Researcher: This site on a Caenogastropoda gamma-glutamylcyclotransferase family protein mixes aromatic side chains, charged groups and an open strand edge. How does a minibinder cover the greasy parts while satisfying the polar ones?
The target is: MSADEHLMFVYGTLKRDQPNNHFILKKDIGHAEFVASGKTVKKYPLVIAGSYNIPYLLYVPGQGHQVQGDIYRVDLKKRNFMDEFESHPTYYERMEDEIIVDDDSGSNPEPKTLRCWVYFMKNYKPDMLKLEAFPCYDTNGSHGLQYVESENTSDLSDV
The starting binder is: QDEPDVLLLFRRAILAAMLQYQNVRFDPNYDLYQEGDDWYLRIYVQADDEDGDLRNFYVEGKAIFDPDGNRATIELKIYDEN

Backbone model:
Amino acid sequence: MSADEHLMFVYGTLKRDQPNNHFILKKDIGHAEFVASGKTVKKYPLVIAGSYNIPYLLYVPGQGHQVQGDIYRVDLKKRNFMDEFESHPTYYERMEDEIIVDDDSGSNPEPKTLRCWVYFMKNYKPDMLKLEAFPCYDTNGSHGLQYVESENTSDLSDV
Amino acid sequence: QDEPDVLLLFRRAILAAMLQYQNVRFDPNYDLYQEGDDWYLRIYVQADDEDGDLRNFYVEGKAIFDPDGNRATIELKIYDEN
């Protein structure tokens, strides 16, 4: 793996078929290639919190579920964008973790793992641990807590 | 809680508005306040242009949350201060 290739595991709004996946795919802000779907080796609480229904992966190893998500290979430009998008390191902390890769073939009895960068919330409020934990995020899931998408307007002007 | 969440959404909206720039950086010293149900942001932002030259911006943001529609509208005014 070259120095300009990074494995990123996404589990929330950046995942395929979720509201922000289009930022992963946009070529103007870096390169990304879908590798596989997978799940975390360790259990973590994945919760949906606040008035804007933002999914959070809480850094509480051993609680919750093995979390389902997608693995992308990205260049440094895309990883830098993702860091800004997740407000790393002040909001989410990007950490390496082991991801079990989904096996489409069924021919190998041993699960394959990859070390991927994952965005965690470490400074969570204790009350967040009381929320329902999910194994798989879907904005349209049966929980009824749709991600609150914003309609953005902007006026880039010289002063 | 809503304050950190709305700040995250403001930052994401600014990034989406500035995709032609690289290495967007948010000033840690910003004003974020709520009036009624609406949130307001005043923040300085730096980025690199296509030539790698440093650019400075001042951003005013307004977030309007409509709980009936489960929708937020983020309005941004971005001023180039170079």

Modeller: It lays its first helix against target Tyr52, Phe85 and Tyr91, and pairs its fourth strand with the target's backbone from Glu149 to Ser157. All structures and binding outcomes here are computed, not measured.

Researcher: Is binding gained or reduced with isoleucine in place of Ala72?

Modeller: Gained, by prediction. This fourth-strand residue keeps its backbone hydrogen bonds to target Glu149 and Glu151 and its contact with Ser150, and now reaches Tyr52 and Val148. A branched hydrocarbon suits strands and probably fills space that alanine leaves empty. This becomes the current lead.

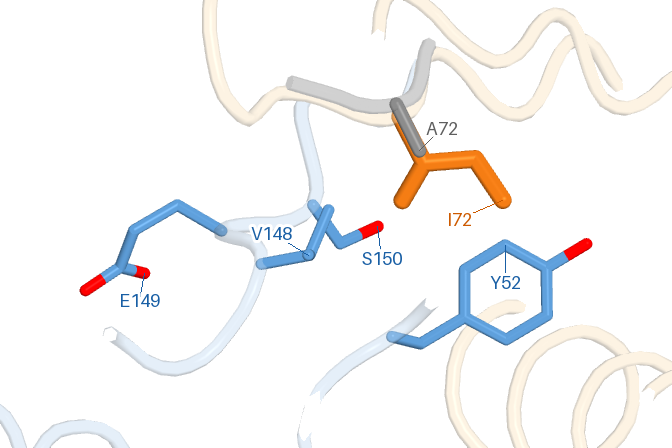
Isoleucine in place of Ala72 near target Tyr52, Val148 and Ser150, with the old side chain gray, the new orange and target residues blue. The close-ups each come from a single predicted structure, whose polar contacts are dashed; some don't hold up in repeat predictions, and the text doesn't count them.

Researcher: Give a verdict on tryptophan in place of Tyr79: tighter, looser or the same?

Modeller: The same, as modelled. On that strand, tyrosine touches target Ser157 and Val159, while the larger ring meets only Val159. The current lead stands.

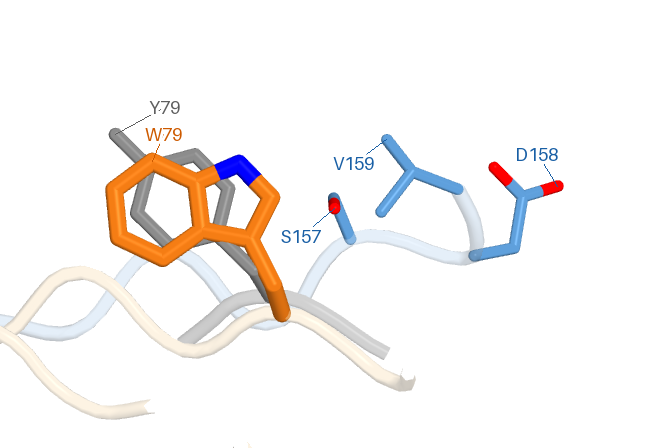
Tryptophan in place of Tyr79, with target Ser157, Asp158 and Val159.

Researcher: Leucine in place of Glu81: keep or toss?

Modeller: Either, since predicted binding is unaffected. This loop position gains a contact with target Val159, and binder Asp80 bonds to that residue's backbone but approaches the like-charged Asp158. Glu81 stays.

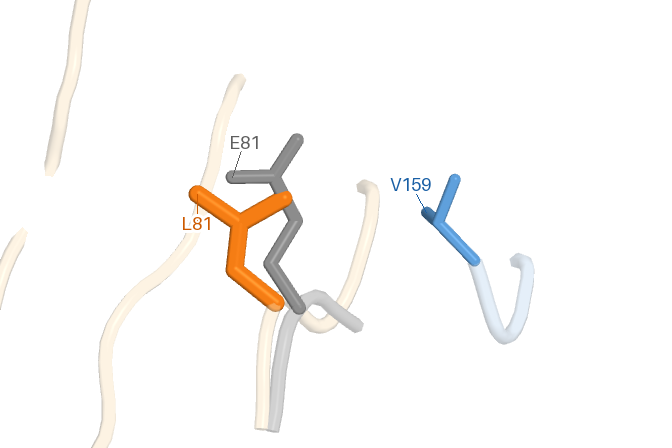
Leucine in place of Glu81, with target Val159.

Researcher: Do valine in place of Ala16, leucine in place of Phe26 and glutamine in place of Asp80 make the binder stickier?

Modeller: No, about equally sticky in the prediction. Helix position 16 still meets target Phe23, loop position 26 loses its faint contact with Glu84, and strand position 80 gains backbone bonds to Ser157 and Val159. None is carried forward.

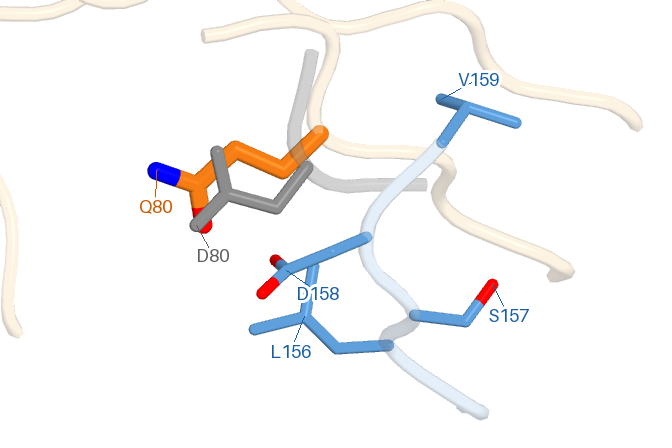
Glutamine in place of Asp80, with target Leu156 through Val159.

Researcher: Tell me what serine in place of Lys77 does to affinity.

Modeller: It leaves predicted affinity unchanged. Both strand residues only graze target Asp155, so there is no steady salt bridge to lose. Lys77 stays.

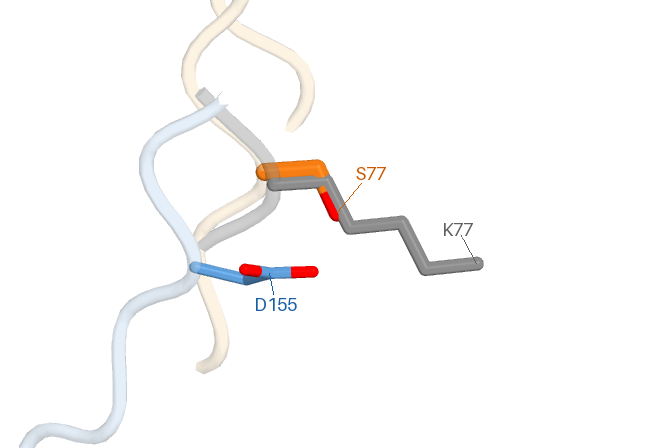
Serine in place of Lys77, with target Asp155.

Researcher: Would aspartate in place of Glu81 make binding worse or better?

Modeller: Neither, as computed. The shorter acid, like the longer, finds no lasting partner on the target, and it is not adopted.

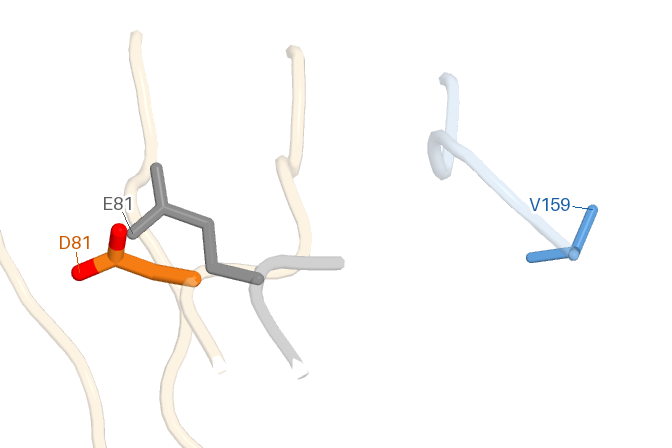
Aspartate in place of Glu81, with target Val159.

Researcher: Is binding gained or reduced with arginine in place of Ile78?

Modeller: Neither, by prediction. Arginine lies against target Leu156, but the backbone bonds to Asp155 and Ser157 disappear. This end of the strand pairing seems forgiving. Ile78 stays.

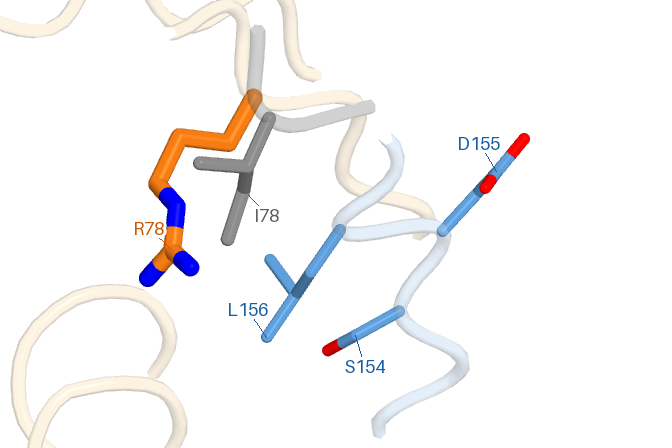
Arginine in place of Ile78, with target Ser154, Asp155 and Leu156.

Researcher: Your verdict on lysine in place of Leu9, leucine in place of Phe26 and lysine in place of Glu50?

Modeller: Much looser, as modelled. Helix residue Leu9 rests against target Tyr52 and Ile54. Lysine loses Ile54 and hydrogen-bonds to Tyr147 and the Val148 backbone, and the binder shifts. Loop positions 26 and 50 have little or no contact before or after. I suspect the charge in a greasy spot, though this candidate cannot separate the replacements. All are dropped.

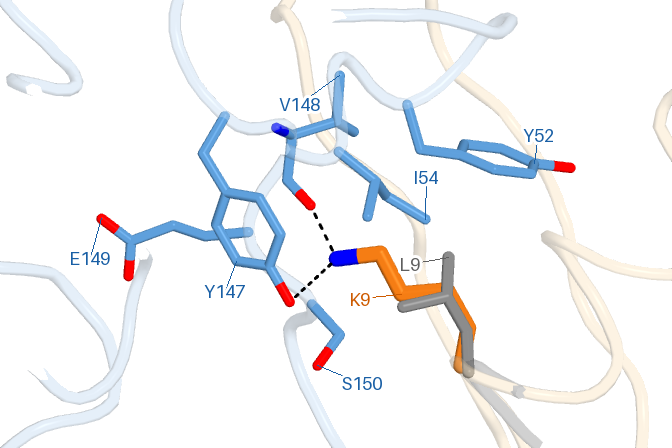
Lysine in place of Leu9, with target Tyr52, Ile54, Tyr147 and Val148.

Researcher: Glutamate in place of Asp80: keep or toss?

Modeller: Either; computed binding is unaffected. Faint contacts give way to backbone bonds with target Ser157 and Val159, with the acid close to Asp158. Glutamine made those bonds too, without evident benefit. Asp80 stays.

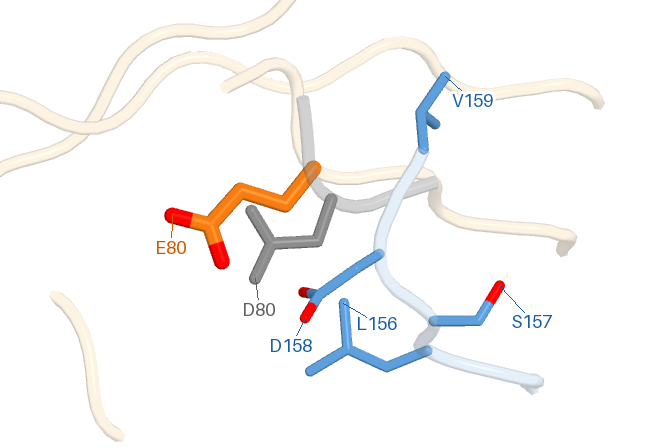
Glutamate in place of Asp80, with target Leu156 through Val159.

Researcher: Does alanine in place of Glu75 make the binder stickier?

Modeller: No, it is predicted to be about as sticky. Either side chain only brushes target Thr153, so this strand position seems to contribute little. The current lead stands.

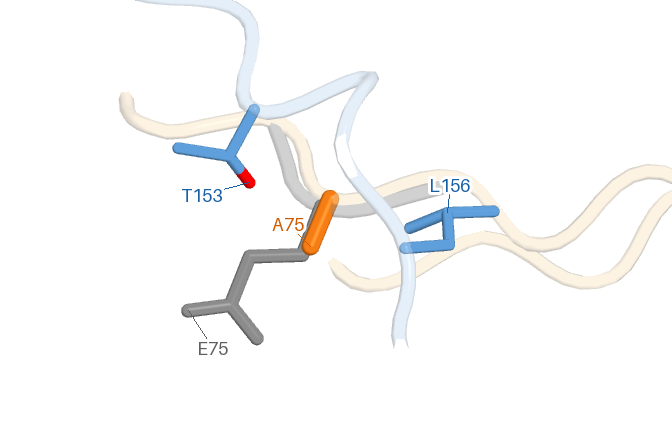
Alanine in place of Glu75, with target Thr153 and Leu156.

Researcher: What does tyrosine in place of Asp5 do to affinity?

Modeller: It lowers predicted affinity sharply. From the helix, aspartate hydrogen-bonds to target Tyr56 and Tyr91. Tyrosine still touches Tyr52 and Ile54, leans on Tyr91 and bonds to Tyr147, but forfeits the original hydrogen bonds. Binder Leu9 also loses Tyr52 and Ile54, and Leu15 loses Phe85, suggesting that the bulky ring pries the helix away. Asp5 stays.

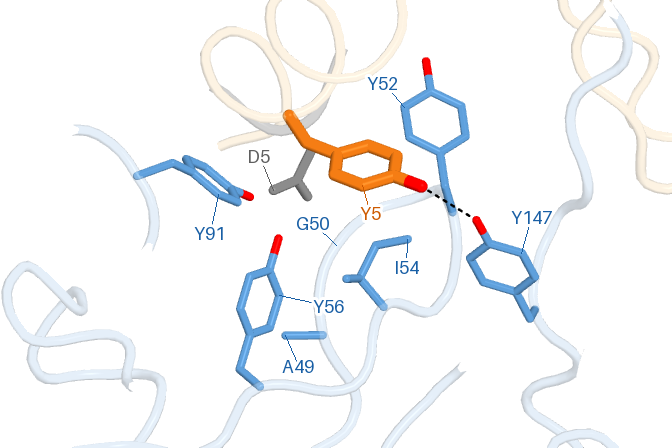
Tyrosine in place of Asp5, with target Tyr52, Ile54, Tyr56, Tyr91 and Tyr147.

Researcher: Would glutamate in place of Asp2, alanine in place of Pro4 and histidine in place of Phe26 make binding worse or better?

Modeller: Better, as computed. At the helix's start, Glu2 trades hydrogen bonds with target Ser51 for one with Tyr52, and Ala4 keeps proline's contact with Tyr91. In the loop, His26 lies against and hydrogen-bonds to target Glu84, which phenylalanine only skims. A ring that donates hydrogen bonds suits an acidic neighbor, but the credit belongs to the set. This candidate becomes the current lead.

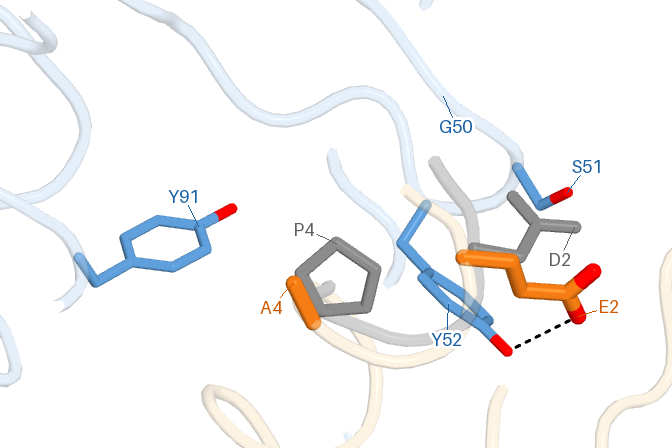
Glutamate in place of Asp2 and alanine in place of Pro4, with target Ser51, Tyr52 and Tyr91.

Researcher: Is binding gained or reduced with threonine in place of Ala17, threonine in place of Phe65 and aspartate in place of Glu75?

Modeller: Reduced, by prediction. Helix residue Thr17 settles against target Ser154, and Asp75 bonds to Thr153. But on the third strand, Phe65 covers target Ser51, Tyr52 and Val148, whereas threonine scarcely reaches Tyr52. Binder Ile72 also loses its backbone bond to Glu149. Losing the ring is a plausible cause, though not isolated. None is kept.

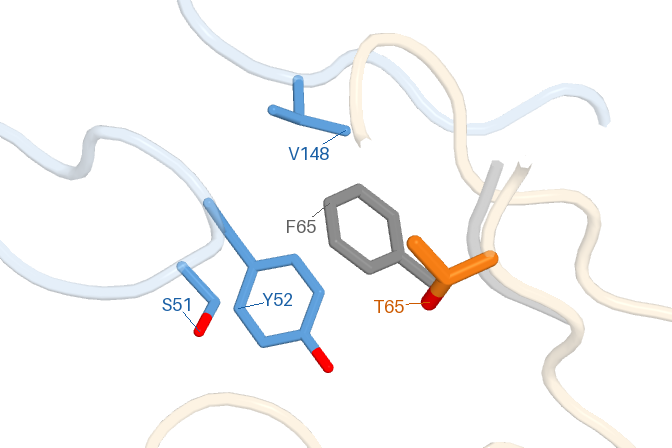
Threonine in place of Phe65, with target Ser51, Tyr52 and Val148.

Researcher: And the verdict on lysine in place of Leu9 by itself?

Modeller: Much looser in the prediction, with no reliable bound arrangement from which to read contacts. Leucine sits against target Tyr52, where burying a charge is probably costly. This replacement could alone account for the earlier setback involving it. Leu9 stays.

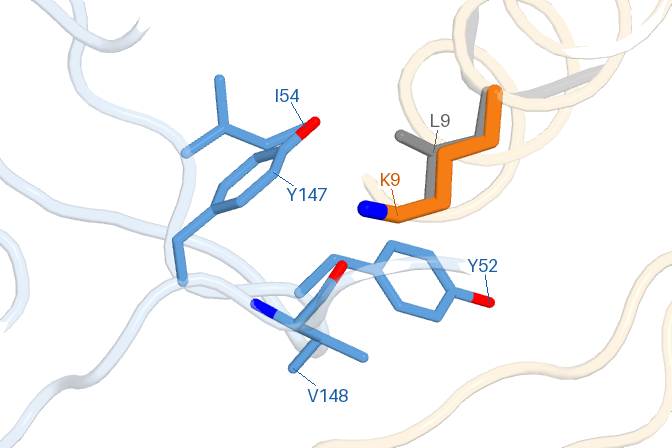
Lysine in place of Leu9, laid onto the earlier design's pose, with target Tyr52, Ile54, Tyr147 and Val148.

Researcher: Aspartate in place of Gln22: keep or toss?

Modeller: Either; modelled binding is unaffected. This loop glutamine hydrogen-bonds to target Lys77 and the Asp28 backbone. Aspartate swaps those for a salt bridge with Lys77, apparently an even trade. Gln22 stays.

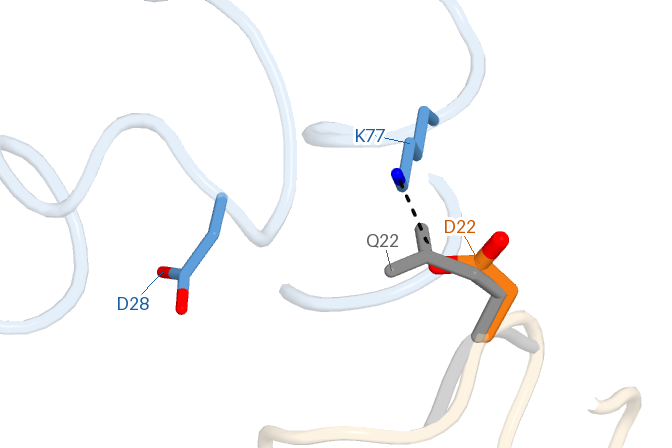
Aspartate in place of Gln22, with target Asp28 and Lys77.

Researcher: Does lysine in place of Arg71 make the binder stickier?

Modeller: No, about equally sticky, as computed. Lysine, on the fourth strand, forms a salt bridge with target Glu151, which arginine only grazes in the current lead. Water may compete for that pairing. Arg71 stays.

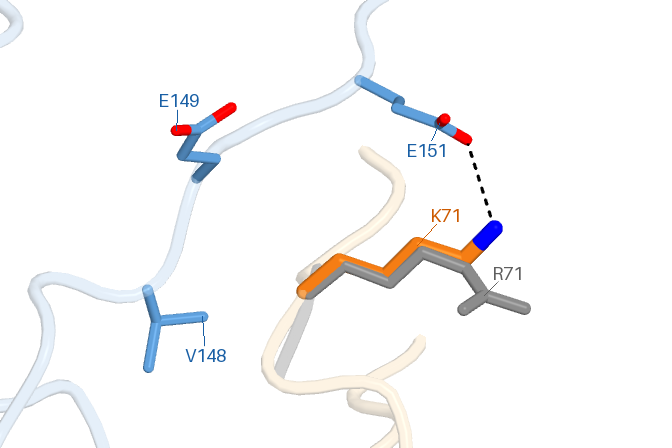
Lysine in place of Arg71, with target Val148, Glu149 and Glu151.

Researcher: Which design is best overall?

Modeller: The one carrying Glu2, Ala4, His26 and Ile72. It is predicted to bind far better than the start, with a confidently modelled interface.
Its sequence is: QEEADVLLLFRRAILAAMLQYQNVRHDPNYDLYQEGDDWYLRIYVQADDEDGDLRNFYVEGKAIFDPDGNRITIELKIYDEN

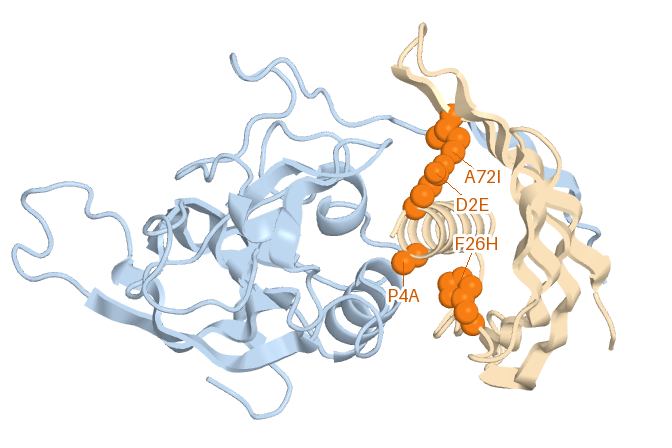
The whole final complex, with the target pale blue, the binder pale orange and side chains that differ from the start as orange spheres.

Researcher: What does this target want from a binder?

Modeller: The predictions favor hydrophobic cover around target Tyr52, supplied by binder Leu9, Phe65 and Ile72, and a small acid at binder position 5 for target Tyr56 and Tyr91. Glu2, Ala4 and His26 are favored as a group.

Backbone pairing through binder positions 72, 74 and 76 persists, as do binder Arg12's salt bridge to target Glu86 and the contacts of binder Leu15 and Leu19 with target Phe81, though these helix and loop residues are never varied. Extra contacts from binder positions 79 to 81, or salt bridges from 22 and 71, bring no predicted gain. The predictions argue against lysine at position 9, a bulky ring at 5 and, less certainly, a small polar residue at 65.